A tryptophan on one strand of the target, a DUF4279 domain-containing protein from Bacteroidota, lies against a lysine and a leucine of a 68-residue minibinder. All structures and binding effects here are computed rather than measured, and may be mistaken.

Target sequence: MKAKIKSNVVDLRLLIVDFDDISHDEISEMTGQVPTYIRVKGQPRNPKRPDSPVWPNNLWSIDSGLGMHASFEDQMCTLLNIIEDNRAAFENLCSKYYSEFACAIKVYKGNGESTPWVHLDNRYNKIAWELKIEFDVDLYAF

Starting binder: NNLELKLEKDGVRVFEDKDTGEVKILIDVNNELPANTAWRVTIWRDEDDDGALAIVFEDVDKSREEEQ

The predicted pose of the binder on its target:
């Protein structure tokens, strides 16, 4: 086979987790952001199977809007800009609730692409330290 | 260069720059990982250890990719 099957993926998101005293809509209003993915505590994990286990906590998340083929660096830069543009809101939320940058990297062997890599630079270090944001990367090889 | 290797496992290498504290995670899946391999690296700065780099490496089931 001469054609590539799939391109590698970087999916970087900022998550706010375990809030019970505010709604997802309140987080969106405070931050000025429309979430790209949420979990609602008590809803089935598989919406097609109502008897599946339920989500144990609320989750609110955004991505960079650049798409999954943009570099890690561009996605992180955009998320850091979003945080800084609404700094007070994110400081309030991250001080109260668990927050993390979550990155999923999907590598498709044999596609001719270099493996994506992660660079946590000094701008990241300062913001993550000040706001207590953890970093998590999941790697999937296909 | 000032990069110090902090973790190496299963084709994953995590480096910290000794002068700046910047972190690089390099991943080489072409030679070491079979298909359907999934793992997780969690990184934070430890307040109880003067901001030292903390790293946890976990092997994870591919089904966890949907939980992110």
């Amino acid at each position: 086979m001469k054609a590539k099957i799939k391109s590698n993926v970087v999916d970087l998101r900022l998550l706010i987790v375990d809030f019970d005293d505010i709604s997802h809509d309140e987080i969106s209003e405070m931050t000025g952001q429309v979430p790209t993915y949420i979990r609602v505590k008590g809803q089935p994990r598989n919406p097609k199977r109502p008897d599946s286990p339920v989500w144990p906590n609320n989750l609110w998340s955004i991505d960079s809007g650049l798409g999954m083929h943009a570099s890690f660096e561009d996605q992180m830069c955009t998320l850091l800009n979003i945080i800084e543009d609404n700094r007070a809101a994110f400081e309030n939320l991250c001080s109260k609730y668990y927050s993390e940058f979550a990155c999923a990297i999907k590598v498709y062997k044999g596609n001719g692409e270099s493996t994506p890599w992660v660079h946590l630079d000094n701008r990241y270090n300062k913001i993550a330290w000040e706001l207590k944001i953890e970093f998590d990367v999941d790697l999937y090889a296909f | 260069n000032n990069l110090e290797l902090k973790l190496e496992k299963d084709g994953v290498r995590v480096f910290e720059d000794k002068d700046t504290g910047e972190v690089k995670i390099l991943i080489d899946v072409n030679n070491e990982l079979p298909a359907n391999t999934a793992w997780r690296v969690t990184i934070w700065r430890d307040e109880d250890d003067d901001g030292a780099l903390a790293i946890v490496f976990e092997d994870v089931d591919k089904s966890r990719e949907e939980e992110q």

The binder's third strand pairs with the target backbone at V118 and L120, and its fourth strand runs along target F135 to A141. A binder helix reaches target K106, Y140 and F142. Every mutation is in the binder, and each mutant is compared with its parent, the best design up to that point.

The E22H mutant scores below the parent. Binder E22, on the third strand, hydrogen-bonds to target H119 and the backbone of N122. Histidine keeps these bonds and adds another to N122, so the contacts do not explain the decline. The lost negative charge may matter.

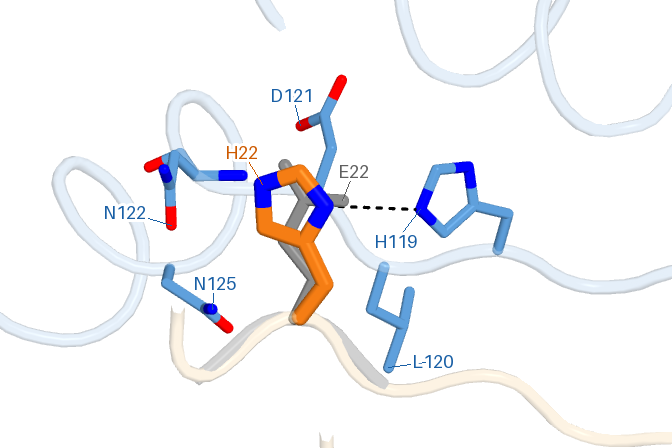
E22H near target H119, D121 and N122, with the old side chain gray, the new one orange and target residues blue. Only one of the repeated predictions is pictured each time, with dashes for its possible hydrogen bonds; the description keeps to bonds found in a majority of the models.

With V23E, E65I and E67S, predicted binding is reduced. Binder V23 pairs with the backbone of target L120 and rests against that leucine, whereas glutamate only grazes it. In the helix, I65 gives up the salt bridge to target K106, and S67 loses a faint contact with target R39. A charge beside the leucine plausibly disturbs strand pairing, though the mutations are not separated.

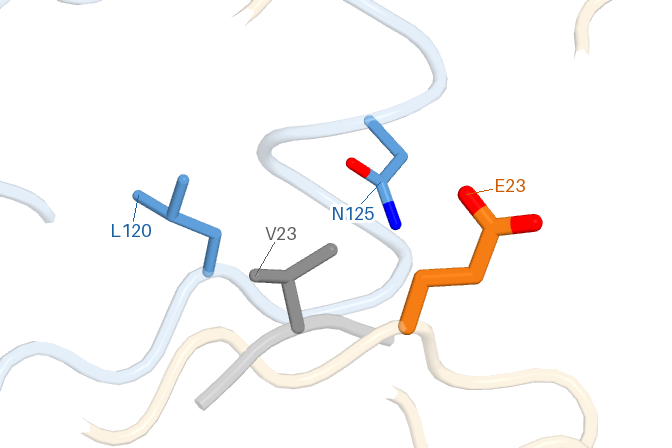
V23E with target L120 and N125.

Combining R40V, R45Y and Q68S puts the mutant far below the parent, and the complex cannot be modelled reliably. On the parent's fourth strand, R40 forms salt bridges with target D136 and D138, and R45 lies against target W129. Binder Q68 hardly participates. Valine cannot pair with the aspartates, one likely contribution to the loss.

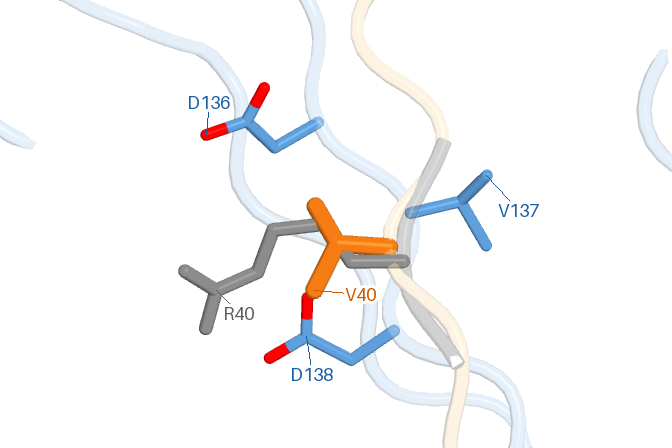
R40V with target D136, V137 and D138.

N36I, A38E and V41T together sharply reduce predicted binding, leaving no trustworthy placement for the binder. In the parent, N36 and V41 make backbone bonds to target A141 and V137, respectively, and A38 sits against target Y140. Adding charge and polarity at nonpolar contacts may unsettle the fourth strand, but no single mutation can be blamed.

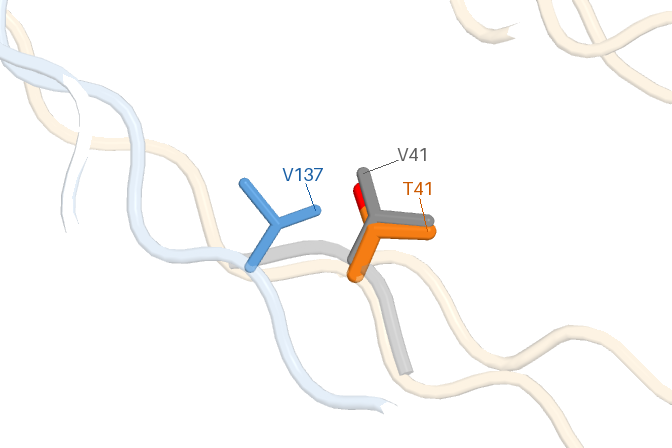
V41T with target V137.

R40H on its own reduces predicted binding. Histidine still touches target D136 and hydrogen-bonds to D138, but the arginine's salt bridges disappear. A shorter, mostly neutral side chain probably complements this acidic patch less well.

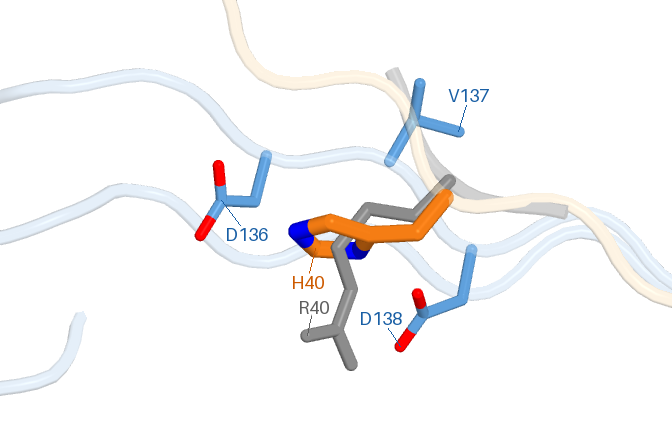
R40H beside target D136, V137 and D138.

The mutant carrying I25L, I43K and R45N scores far below the parent and yields no dependable complex. Binder I25 and I43 each combine backbone pairing with nonpolar contact, at target V118 and F135, respectively. Burying a lysine near the phenylalanine could be costly, although the reshaped side chain at binder position 25 and the loss of arginine beside target W129 may contribute.

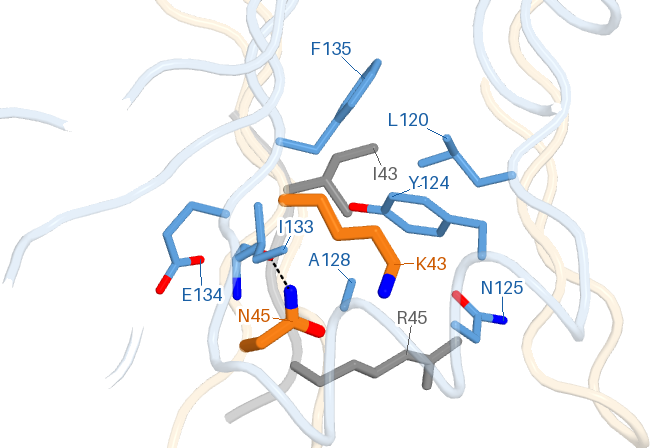
I43K and R45N among target residues including L120, Y124, N125 and F135.

V60I improves predicted binding. On the binder's fifth strand, valine makes no consistent contact with the target, while isoleucine reaches target D138 and Y140. The extra carbon seems to fill space at the interface, outweighing a lost side-chain contact between binder V41 and target V137. This mutant becomes the parent.

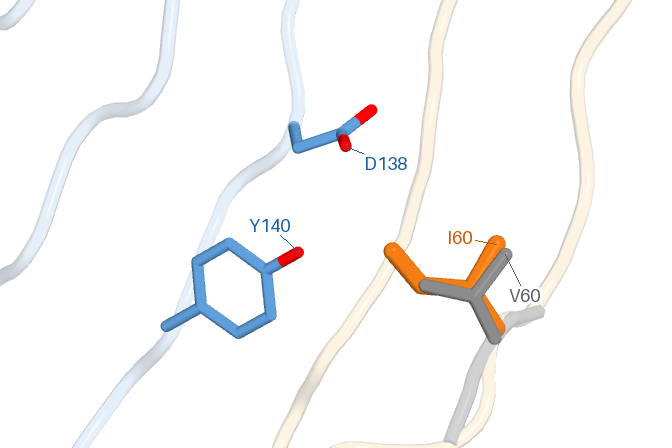
V60I with target D138 and Y140.

For R40K, predicted binding is greatly reduced. Lysine keeps the positive charge and forms salt bridges with target D136 and D138, where this parent's arginine bridges only to D138. It does lose the arginine's close packing against D138. The broad, flat guanidinium group may matter beyond its charge, but the contacts hardly explain so large a drop.

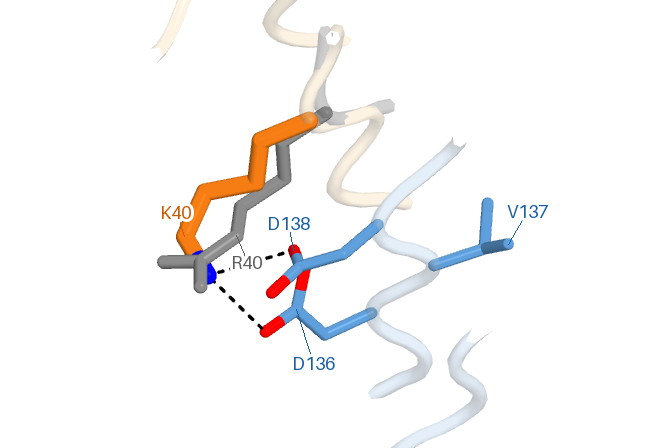
R40K with target D136, V137 and D138.

E65A leaves predicted binding essentially unchanged. Alanine in the binder helix still touches target Y140 but loses the salt bridge to K106 and the contact with F142. That bridge apparently adds little, as is common for charge pairs open to water. The parent keeps E65.

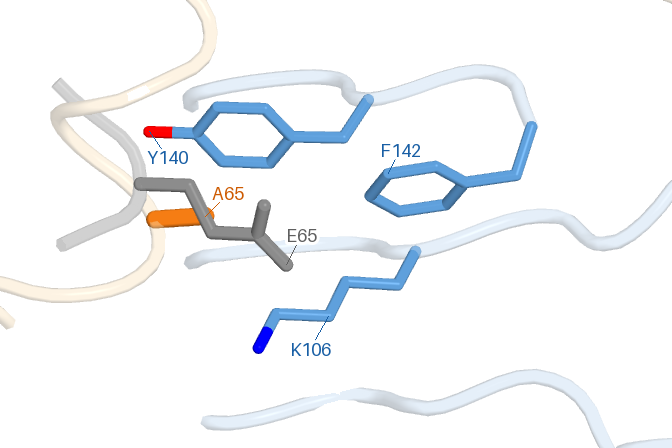
E65A with target K106, Y140 and F142.

R40H, now made in the parent carrying I60, scores far below it. A hydrogen bond again replaces the salt bridge to target D138. Binder E47 also loses packing against target K132, and binder K62 its bond to the target A141 backbone. Taken with the lysine result, this suggests that the site prefers both the charge and the shape of arginine.

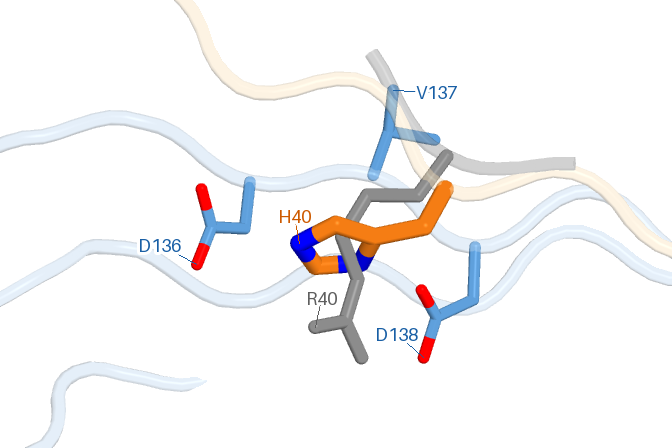
R40H in the I60 background, with target D136, V137 and D138.

When T20S, A35L and E65K are combined, predicted binding is reduced. In the binder's loops, S20 stays marginal and L35 gains contact with target K109 and F142. In the helix, K65 loses the glutamate's contacts with target K106, Y140 and F142. Since alanine is tolerated there, repulsion from K106 is a likelier cause than the missing bridge alone, though the loop mutations may share the cost.

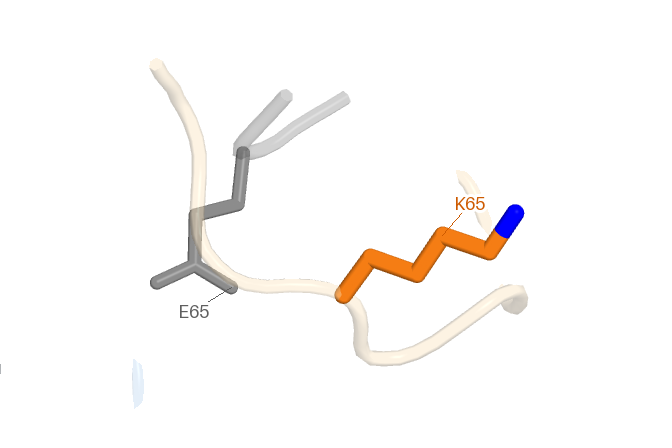
E65K, with the old binder laid onto the new pose and no target residue close enough to draw.

The K24Y mutant scores above the parent. Binder K24, on the third strand, lies against target W117 and H119. Tyrosine keeps these neighbours and adds a hydrogen bond to H119, while binder V29 gains contact with target K109. A ring with a polar tip plausibly suits this aromatic surface better than a flexible cation. Y24 is carried forward with I60.

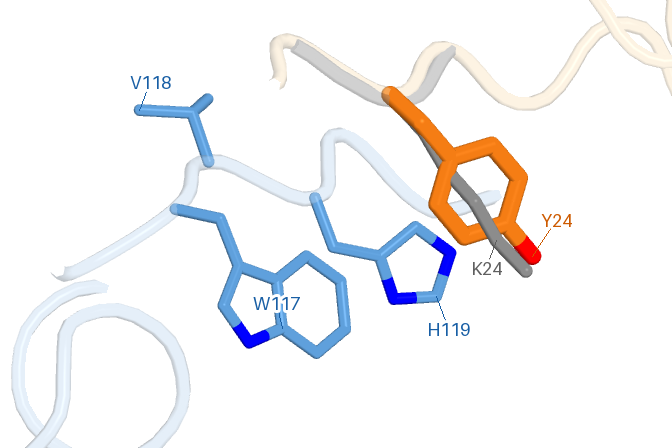
K24Y with target W117, V118 and H119.

With I25Y, R45S and Q68D, predicted binding falls steeply and no reliable arrangement of the chains emerges. Binder I25 fits against target V118 within the paired strands, where tyrosine may be too bulky. Serine would also offer target W129 less surface than arginine does, while binder Q68 has only glancing contacts to lose. The individual effects remain unresolved.

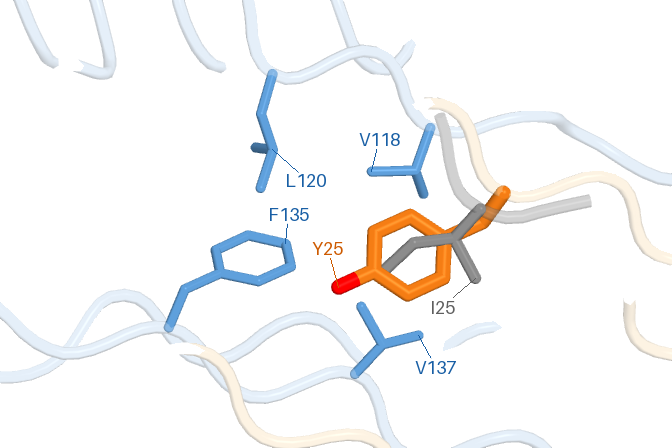
I25Y with target V118, L120, F135 and V137.

I27F scores about level with the parent. At the end of the binder's third strand, phenylalanine keeps the contacts with target T115 and L139 and also reaches I105. There seems to be room for a larger hydrophobic group, without a clear benefit, and the parent stays as it is.

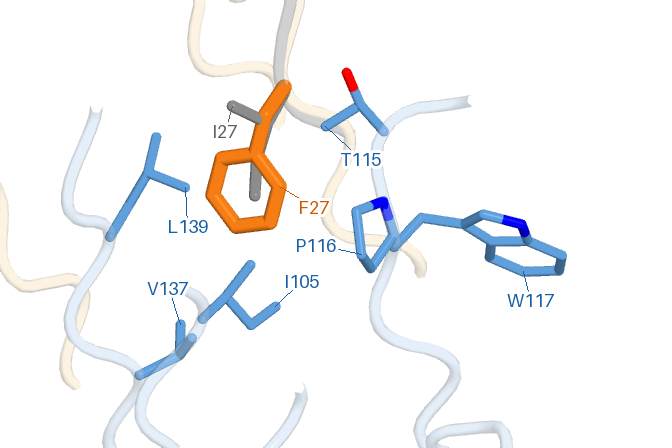
I27F with target residues including I105, T115 and L139.

R45N, taken singly, reduces predicted binding. Asparagine still touches target W129, and elsewhere binder I27 gains target I105 while binder V29 loses target K109. Arginine can lay a long, positively charged side chain across an indole ring, which may be what the short, neutral amide fails to replace.

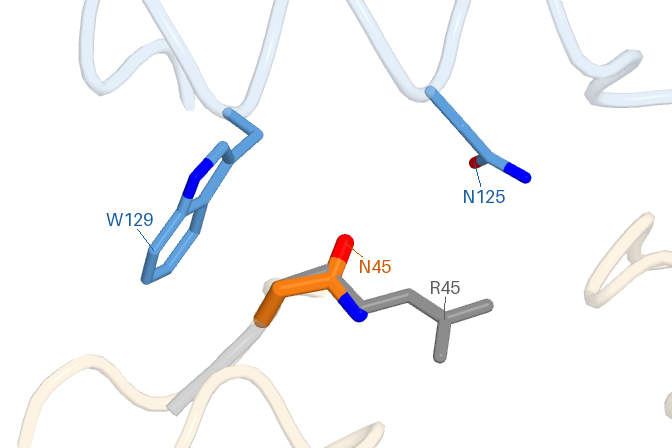
R45N with target N125 and W129.

Together, I27F, W39H and E65A improve predicted binding. Binder F27 now lies against target L139, Y140 and A141, leaving T115. Binder H39 keeps the backbone pairing with target L139 without the tryptophan's side-chain contact, and A65 trades the salt bridge to target K106 for a hydrogen bond from its own backbone. Binder I25 and V29 gain contacts with target V137 and A141, while binder L33 and T37 lose hydrogen bonds to target K109 and A141.

I27F and E65A each make little difference alone, and W39H is not tested alone. The smaller histidine may let the phenylalanine settle differently, but the gain belongs to the combination. All three mutations pass into the parent.

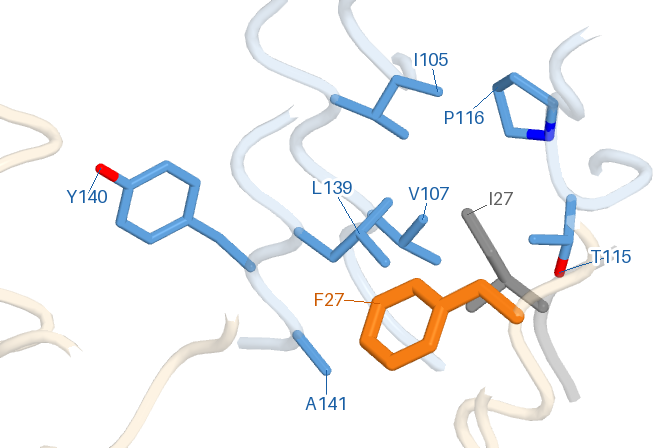
I27F with target residues including T115, L139, Y140 and A141.

After L33I, predicted binding is about the same. This binder loop position goes from no lasting contact to touching target L139 and bonding through its backbone to target K109. Losses by binder V29 and K62 at target A141 may offset the loop's gains. L33 is retained.

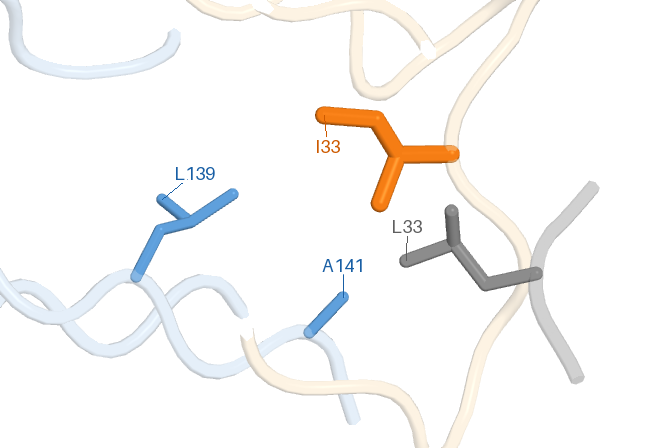
L33I with target L139 and A141, the old binder laid onto the new pose.

E66D makes no appreciable difference to predicted binding and is not kept. Neither acid at this binder helix position engages the target steadily, so shortening the side chain while preserving its charge probably matters little.

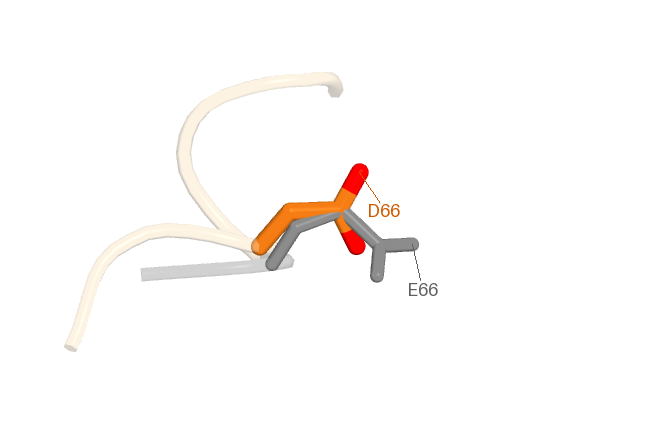
E66D, with no target residue near enough to draw.

The T20N mutant scores on a par with the parent, which keeps T20. Threonine and asparagine both only brush target N122 and N125, consistent with a peripheral loop position that accepts either small polar residue.

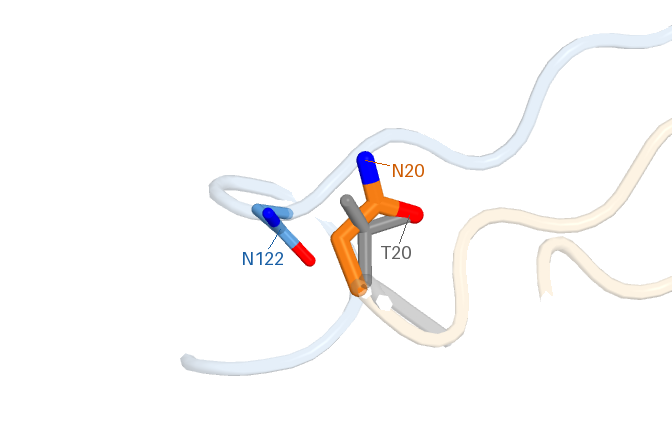
T20N with target N122.

The best design overall carries K24Y, I27F, W39H, V60I and E65A. Its predicted binding is greatly improved over the start, and its interface is modelled with confidence.

Final binder: NNLELKLEKDGVRVFEDKDTGEVYILFDVNNELPANTAHRVTIWRDEDDDGALAIVFEDIDKSRAEEQ

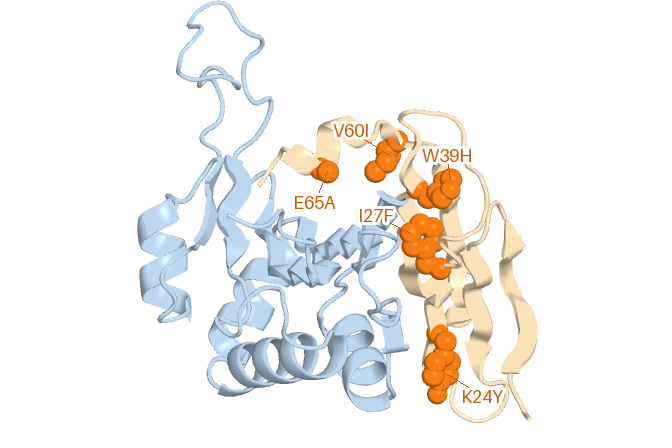
The final complex, with the target pale blue, the binder pale orange and side chains that differ from the start as orange spheres.

The predictions favor a binder that pairs backbone to backbone with two target strands, using positions 23 and 25 against target L120 and V118, and positions 39, 41 and 43 against target L139, V137 and F135. Valine or isoleucine appears to suit binder positions 23, 25, 41 and 43. Mutants that put charged, polar or bulky residues there score lower, though each also carries other mutations.

Around those strands, the predictions favor arginine at binder position 40 for target D136 and D138, avoiding histidine and even lysine. They prefer arginine to asparagine at 45 beside target W129, and glutamate to histidine at 22 beside target H119. Modelled binding gains from tyrosine at 24 against target W117 and H119, from isoleucine at 60 against target D138 and Y140, and from binder F27, H39 and A65 as a set. The salt bridge to target K106 appears dispensable, though a lysine facing it is suspect, and conservative swaps at binder positions 20, 33 and 66 offer no predicted benefit.